# Mutating an antibody Fv against a GYD domain protein

Our target is a GYD domain-containing protein from Chloroflexota: MARYLATIEGTTEAFRGFIQNPENRQTANQPLFNSLGFDIEHYWFGVGETNIYLVFTTADDDADTQALVMAVCASGIVHSMKVSRIMTAEEGVVAMKRAAAIVYSAPGNS

Our starting Fv, numbered sequentially along each chain and prefixed H: for heavy and L: for light, is: VH: QVQLVQSGAEVKKPGASVKVSCKGSGYFMALHPMHWVRQAPGQRLEWIGEIFPLKGTTKYNQKFKGRVTLTVDISASTAYMELSSLRSEDTAVYYCARREFFFGTYIDIWGQGTLVTVSS VL: DVVMTQSPLSLPVTPGEPASISCRSSQSLRYSDDTSKLNWYLQKPGQSPQLLIYGASKRLSGVPDRFSGSGSGTDFTLKISRVEAEDVGVYYCMQDLQTPFTFGQGTKVEIK

Backbone model:
């Protein structure tokens, strides 16, 4: 299960549509995203900017995820999109423990 | 302008198949689910299924299980509904309808309808 | 399947007078954001259905404000404050909470 942060710059048309049709965009989009194999964890509007910050998870592999990103950008429904793979603080604890095992097994510590 | 234009009326015999086309213009079809709905004479609207073109993912009404196939040719901006093993009760007007992806979760644009008549 | 039941099935009206159409679902249409996934369509004679109301009460852009939707859960109402000649046709409620999406029987509104 991979988790991503998408930083999306919305188009004029997108914001015009949001104003004409106000609703919670996370709950409104969730059924469609679920049908595509994604789960939206967070949907945030940047205050004072045109960016939307979307956190989602997927079981899709990297090629399938990249293909979706390319298709969304090619469609023109967003101005720009940047996607970064991320982990939770809880998942970070697992990484910290593994790092500790690496460091403490290095030559000179035993 | 967003438009959905369907293929013309069809007359079929029982047991045959029909394939209805729905050509979209004025929008990027790959990201918008396409729904299919039918209406028999004097009857209520009946949902047949949906296709999510980007992945080709489909959901069908169990009533049509095994007889309906939804496809999309993204390069031709055309969705298709094929219904096999036709029966007289399949006589209806068949509609394609777009679910708006970006601004909402509602079905907003409908094709003009295609009359399919099944008679012996 | 969610069963949608409309009443009345036929509604003759005098132009300028109000009309009210009822729709009941066999189970709650309430979604996780507390909105109800209930839509109202008008099918004018010889035309495709057109969306009027979504989310039980939200008017689609371009739909006249004489149309209003209300209700939640299982009981819903479409009101037309003053019926005009162009409002004739069959009105359908439709639920899009779960597949298969299902429609009511329709309410035929006509000028008497």
């Amino acid at each position: 299960m991979a988790r991503y942060l998408a930083t999306i710059e919305g188009t004029t048309e997108a914001f015009r549509g949001f104003i004409q049709n106000p609703e919670n965009r996370q709950t409104a989009n969730q059924p469609l995203f679920n049908s595509l194999g994604f789960d939206i964890e967070h949907y945030w509007f940047g205050v004072g900017e045109t960016n939307i910050y979307l956190v989602f998870t997927t079981a899709d592999d990297d090629a399938d995820t990249q293909a979706l990103v390319m298709a969304v950008c090619a469609s023109g429904i967003v101005h720009s999109m940047k996607v970064s793979r991320i982990m939770t603080a809880e998942e970070g604890v697992v990484a910290m423990k593994r790092a500790a095992a690496i460091v403490y097994s290095a030559p000179g510590n035993s | 302008q967003v438009q959905l234009v369907q293929s013309g009326a069809e007359v079929k015999k029982p047991g045959a198949s029909v394939k209805v086309s729905c050509k979209g213009s004025g929008y990027f079809m790959a990201l918008h689910p396409m729904h299919w709905v039918r209406q028999a004479p004097g009857q209520r609207l009946e949902w047949i299924g949906e296709i999510f073109p980007l992945k080709g993912t489909t959901k069908y009404n169990q009533k049509f299980k095994g007889r309906v196939t939804l496809t999309v040719d993204i390069s031709a901006s055309t969705a298709y509904m094929e219904l096999s093993s036709l029966r007289s009760e399949d006589t209806a007007v068949y509609y394609c309808a777009r679910r708006e992806f970006f601004f909402g979760t509602y079905i907003d644009i409908w094709g003009q309808g295609t009359l399919v008549t099944v008679s012996s | 399947d969610v069963v949608m039941t409309q009443s009345p099935l036929s509604l003759p009206v005098t132009p300028g007078e109000p009309a009210s159409i009822s729709c009941r679902s066999s189970q709650s249409l309430r979604y996780s954001d507390d909105t109800s996934k209930l839509n109202w369509y008008l099918q004018k004679p010889g035309q495709s259905p057109q969306l009027l109301i979504y989310g039980a009460s939200k008017r689609l852009s371009g739909v006249p404000d004489r149309f209003s939707g209300s209700g939640s859960g299982t009981d819903f109402t479409l009101k037309i404050s003053r019926v005009e000649a162009e409002d004739v046709g069959v009105y359908y409620c439709m639920q899009d909470l779960q597949t298969p999406f299902t429609f009511g029987q329709g309410t035929k509104v006509e000028i008497k």

Every structure and every shift in binding here is a computed prediction, unchecked by experiment.

## F to H at position H:52, K to M at position H:55

This pair is predicted to be deleterious. H:F52 rests against target L32 and L36, while H:K55 hydrogen-bonds to the L36 backbone and forms a salt bridge with target D60. The variant cannot be placed reliably, but a more polar ring and a missing charge plausibly suit this patch less well.

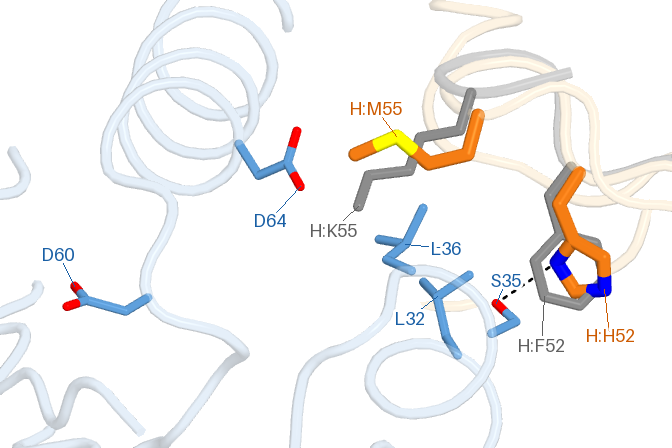
F to H at H:52 and K to M at H:55, old side chains gray and new orange, with target L32, S35, L36, D60 and D64 in blue. These views use one predicted model apiece and draw its polar contacts as dashes; the text follows the consensus of the predictions, so the two can differ.

## P to A at position H:33, T to S at position H:105

The variant is inferior by the score. H:P33 originally touches target L32, and H:T105 touches target A28. Both mutations trim away carbon, perhaps loosening the fit, although the new pose is uncertain.

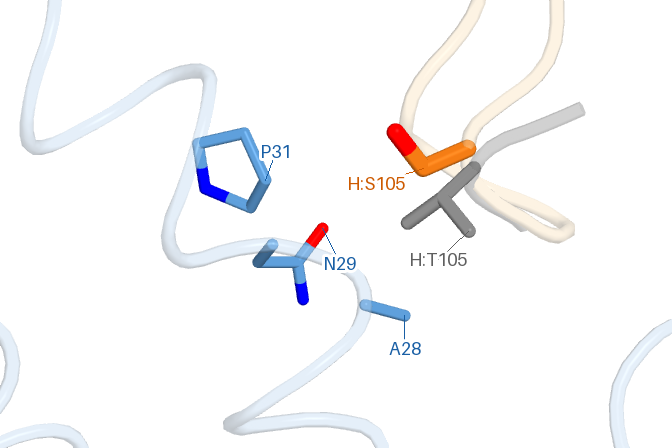
T to S at H:105, with target A28, N29 and P31.

## F to L at position H:102, Y to Q at position H:106

Together, these are predicted to be deleterious. H:F102 lies against target I77 and bonds through its backbone to target R25, whereas H:Y106 has no lasting contact. Without a dependable pose, we cannot apportion the blame.

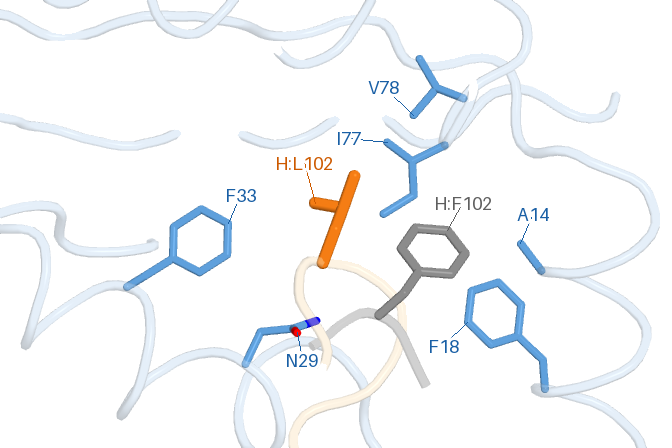
F to L at H:102, with target A14, F18, N29, F33, I77 and V78.

## F to L at position H:102

Alone, this mutation is also inferior by the score. No trustworthy pose emerges, but since leucine is still hydrophobic, the surface around target I77 probably prefers a larger, flat ring.

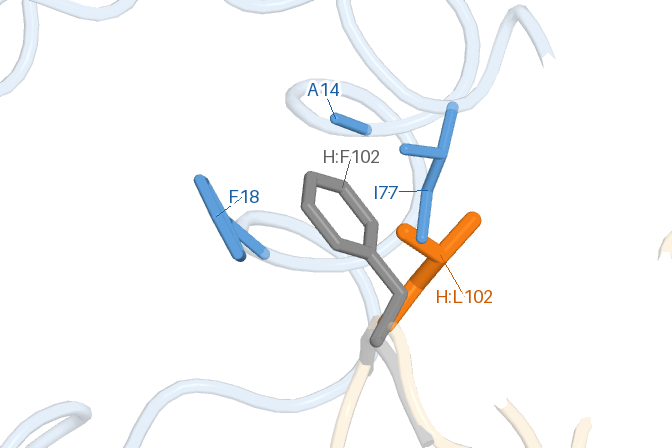
F to L at H:102, with target A14, F18 and I77.

## F to V at position H:28, D to M at position L:33, Y to F at position L:54

This trio is predicted to be deleterious. H:F28 touches target S75, while L:D33 and L:Y54 hydrogen-bond to target T27 and N21, respectively. A ring and two polar groups disappear at once, and the unsettled pose leaves the cause open.

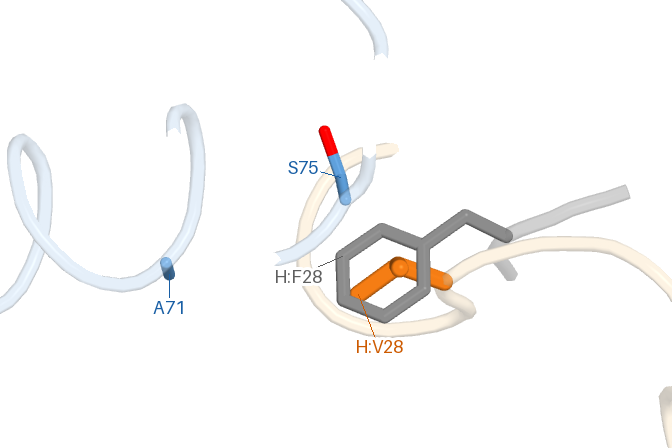
F to V at H:28, with target A71 and S75.

## F to T at position H:103, R to Q at position L:30, D to G at position L:34

By the score, this combination is inferior. H:F103 covers target A14 and F18, and neither light-chain residue steadily engages the target. The new contacts are unresolved, so no single mutation can be blamed.

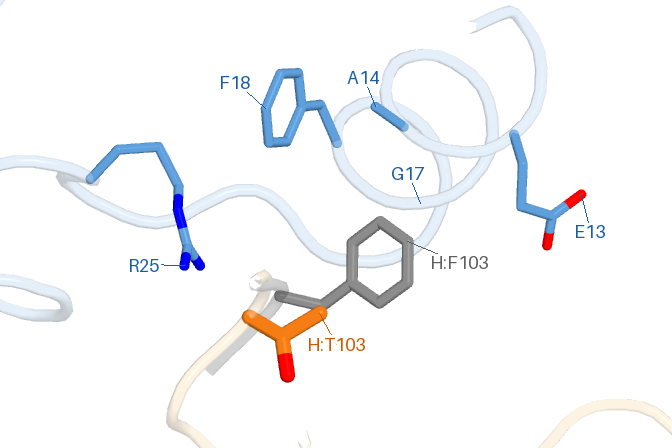
F to T at H:103, with target E13, A14, G17, F18 and R25.

## F to N at position H:101, F to Q at position H:103

The two amides are predicted to be deleterious. H:F101 normally nestles against target L32, F33 and I77, and H:F103 against target A14 and F18. We have no reliable pose, but polar groups are plausibly poor partners for these greasy surfaces.

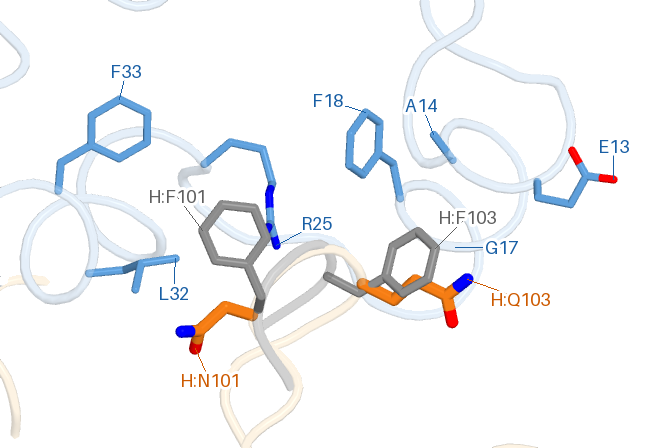
F to N at H:101 and F to Q at H:103, with target E13, A14, G17, F18, R25, L32 and F33.

## P to A at position H:33, T to R at position H:57, Y to D at position L:31

Here the predicted effect is neutral, and the working design stays. H:A33 lets go of target L32, and L:D31 of target T27 and P31. Meanwhile, H:R57 leans on target S35, which threonine only grazes, and bonds to the target N34 backbone. Gains and losses may cancel.

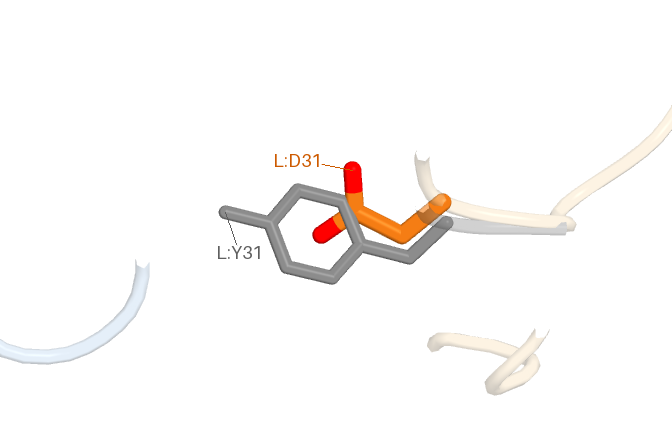
Y to D at L:31, the old binder overlaid on the new pose, with no target residue near enough to draw.

## F to I at position H:102, T to S at position H:105

This variant is inferior by the score. The original residues meet target I77 and A28, respectively, and their replacements cannot be located confidently. Isoleucine may share leucine's shortcoming, though serine could also contribute.

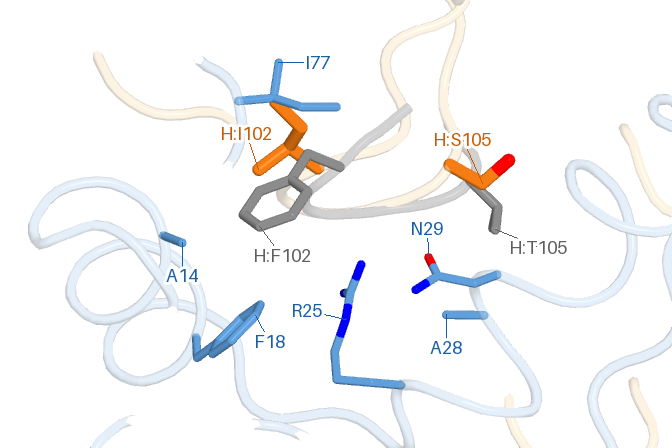
F to I at H:102 and T to S at H:105, with target A14, F18, R25, A28, N29 and I77.

## F to V at position H:101, F to L at position H:102, Y to S at position L:31

Removing these three rings is predicted to be deleterious. The phenylalanines share target I77, and L:Y31 covers target T27 and P31. The pose is doubtful, but H:L102, already unfavorable alone, could explain the result.

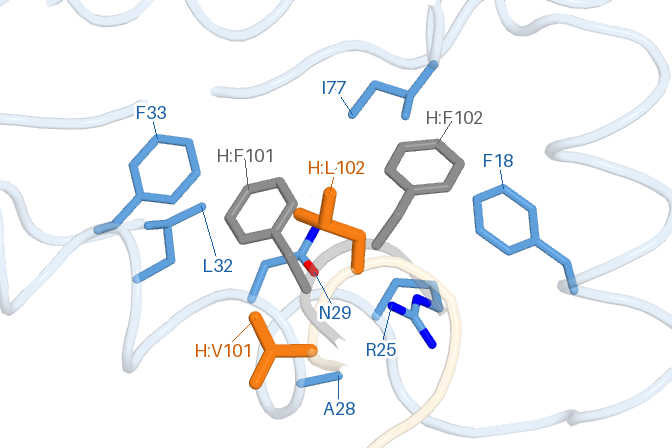
F to V at H:101 and F to L at H:102, with target F18, R25, A28, N29, L32, F33 and I77.

## F to P at position H:103, Y to R at position L:54

This pair is predicted to be neutral, so we keep the starting sequence. H:P103 loses target A14 but retains target F18 and the backbone bond to R25. L:R54 bonds to target N21 as tyrosine does. Apparently neither ring is essential.

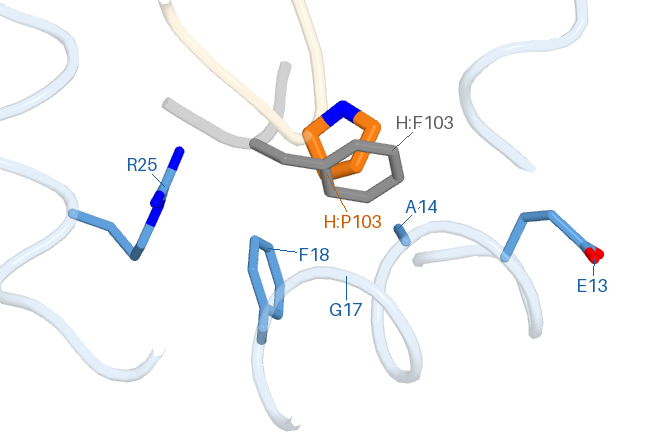
F to P at H:103, with target E13, A14, G17, F18 and R25.

## Y to S at position L:54, K to Y at position L:58

This variant is superior by the score and becomes the working design. L:S54 only brushes target N21, giving up a hydrogen bond. L:Y58 trades lysine's salt bridge with target E23 for packing across target Q20, N21 and P22. The small serine may make room for the new ring, though neither mutation is tested alone.

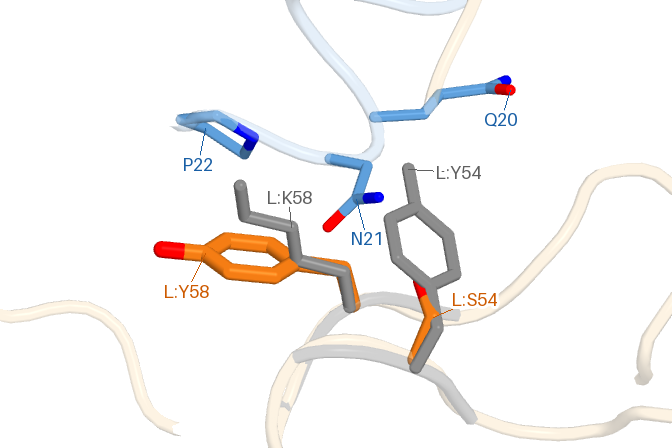
Y to S at L:54 and K to Y at L:58, the old binder overlaid on the new pose, with target Q20, N21 and P22.

## K to S at position H:55, F to L at position H:102, D to G at position L:34

These mutations are predicted to be strongly deleterious. In the working design, H:K55 pairs with target D60, and H:F102 sits against target L32 and I77. No convincing pose appears, but losing both charge and ring may weaken two anchors at once.

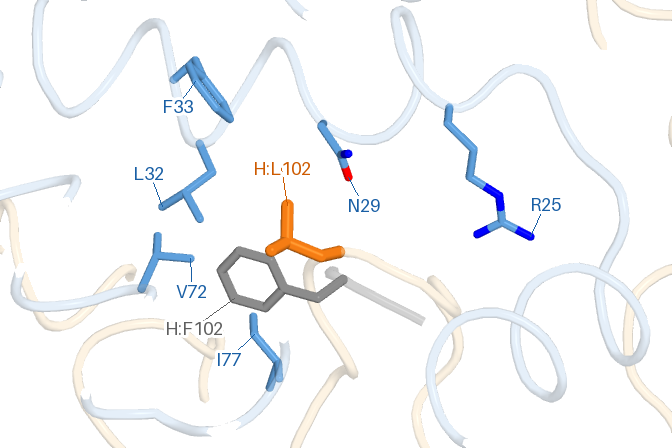
F to L at H:102, with target R25, N29, L32, F33, V72 and I77.

## F to T at position H:103, Y to Q at position L:31, T to V at position L:35

This set is predicted to be beneficial, and we carry all three forward. Where H:F103 reaches target E13, A14 and I77, threonine keeps only E13. L:Q31 merely skims target T27, where tyrosine rests, and L:V35 preserves contact with target E23. These thinner contacts do not explain the gain. Notice that H:T103 also appears in an inferior variant, so context evidently matters.

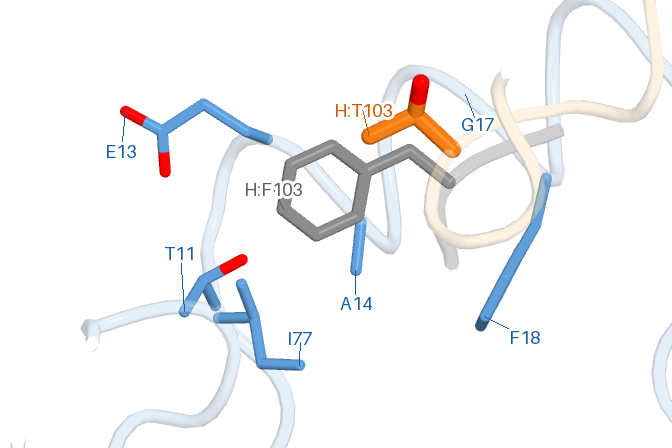
F to T at H:103, with target T11, E13, A14, G17, F18 and I77.

## T to V at position H:57

Valine is superior by the score and joins the working design. It settles against target S35, which threonine hardly reaches, and H:K55 regains its bond to the target L36 backbone. Swapping a hydroxyl for a methyl probably gives a snugger fit.

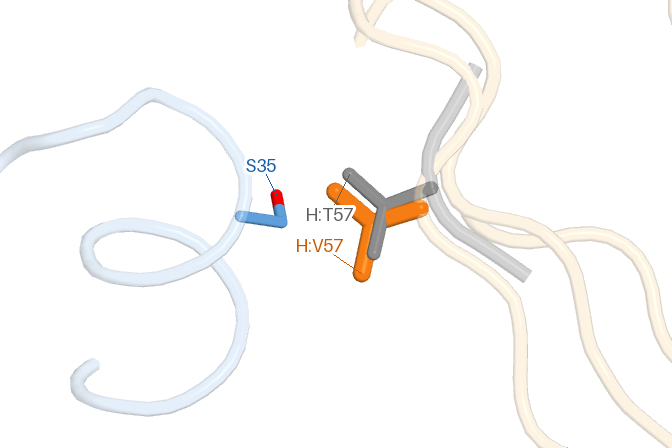
T to V at H:57, with target S35.

## F to N at position H:28, F to L at position H:101

The pair is predicted to be neutral and is not kept. H:N28 retains target S75 but loses A71 and I77. H:L101 keeps its backbone bond to target R25 while releasing A28 and L32. The contacts do not explain why shedding this packing costs so little.

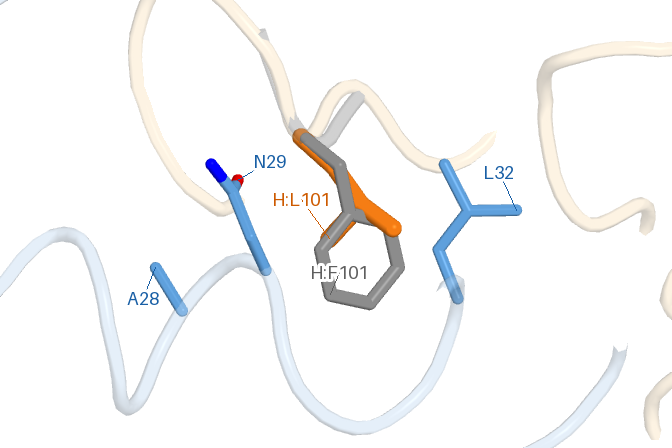
F to L at H:101, with target A28, N29 and L32.

## What this target wants

The best design, far superior to the start by the score, is: VH: QVQLVQSGAEVKKPGASVKVSCKGSGYFMALHPMHWVRQAPGQRLEWIGEIFPLKGVTKYNQKFKGRVTLTVDISASTAYMELSSLRSEDTAVYYCARREFFTGTYIDIWGQGTLVTVSS VL: DVVMTQSPLSLPVTPGEPASISCRSSQSLRQSDDVSKLNWYLQKPGQSPQLLISGASYRLSGVPDRFSGSGSGTDFTLKISRVEAEDVGVYYCMQDLQTPFTFGQGTKVEIK

It carries H:V57, H:T103, L:Q31, L:V35, L:S54 and L:Y58.

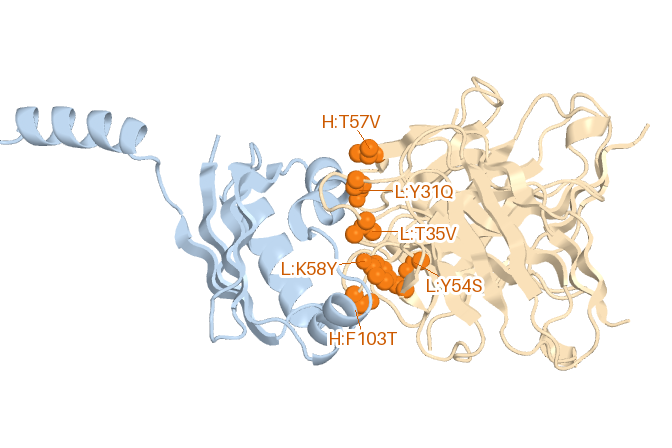
The final complex, target pale blue and binder pale orange, with mutated side chains as orange spheres.

The predictions favor a hydrophobic heavy-chain surface over target L32, L36 and I77. The clearest preference is for the ring of H:F102. Beside it, H:101 bonds through its backbone to target R25 and appears to accept phenylalanine or leucine. The favored design also keeps H:F52 on target L32, positively charged H:K55 near target D60, and nonpolar H:V57 against target S35. Position H:103 can do without a ring in some combinations.

On the light chain, the predictions favor small L:S54 together with aromatic L:Y58 along target Q20 to P22. In the final model, they hydrogen-bond to target N21 and the P22 backbone, respectively, while L:K37 pairs with target E23.

They argue against aliphatic replacements at H:102. More tentatively, because these mutations come in groups, they also disfavor amides at both H:101 and H:103, serine at H:105, and removing the charge at H:55.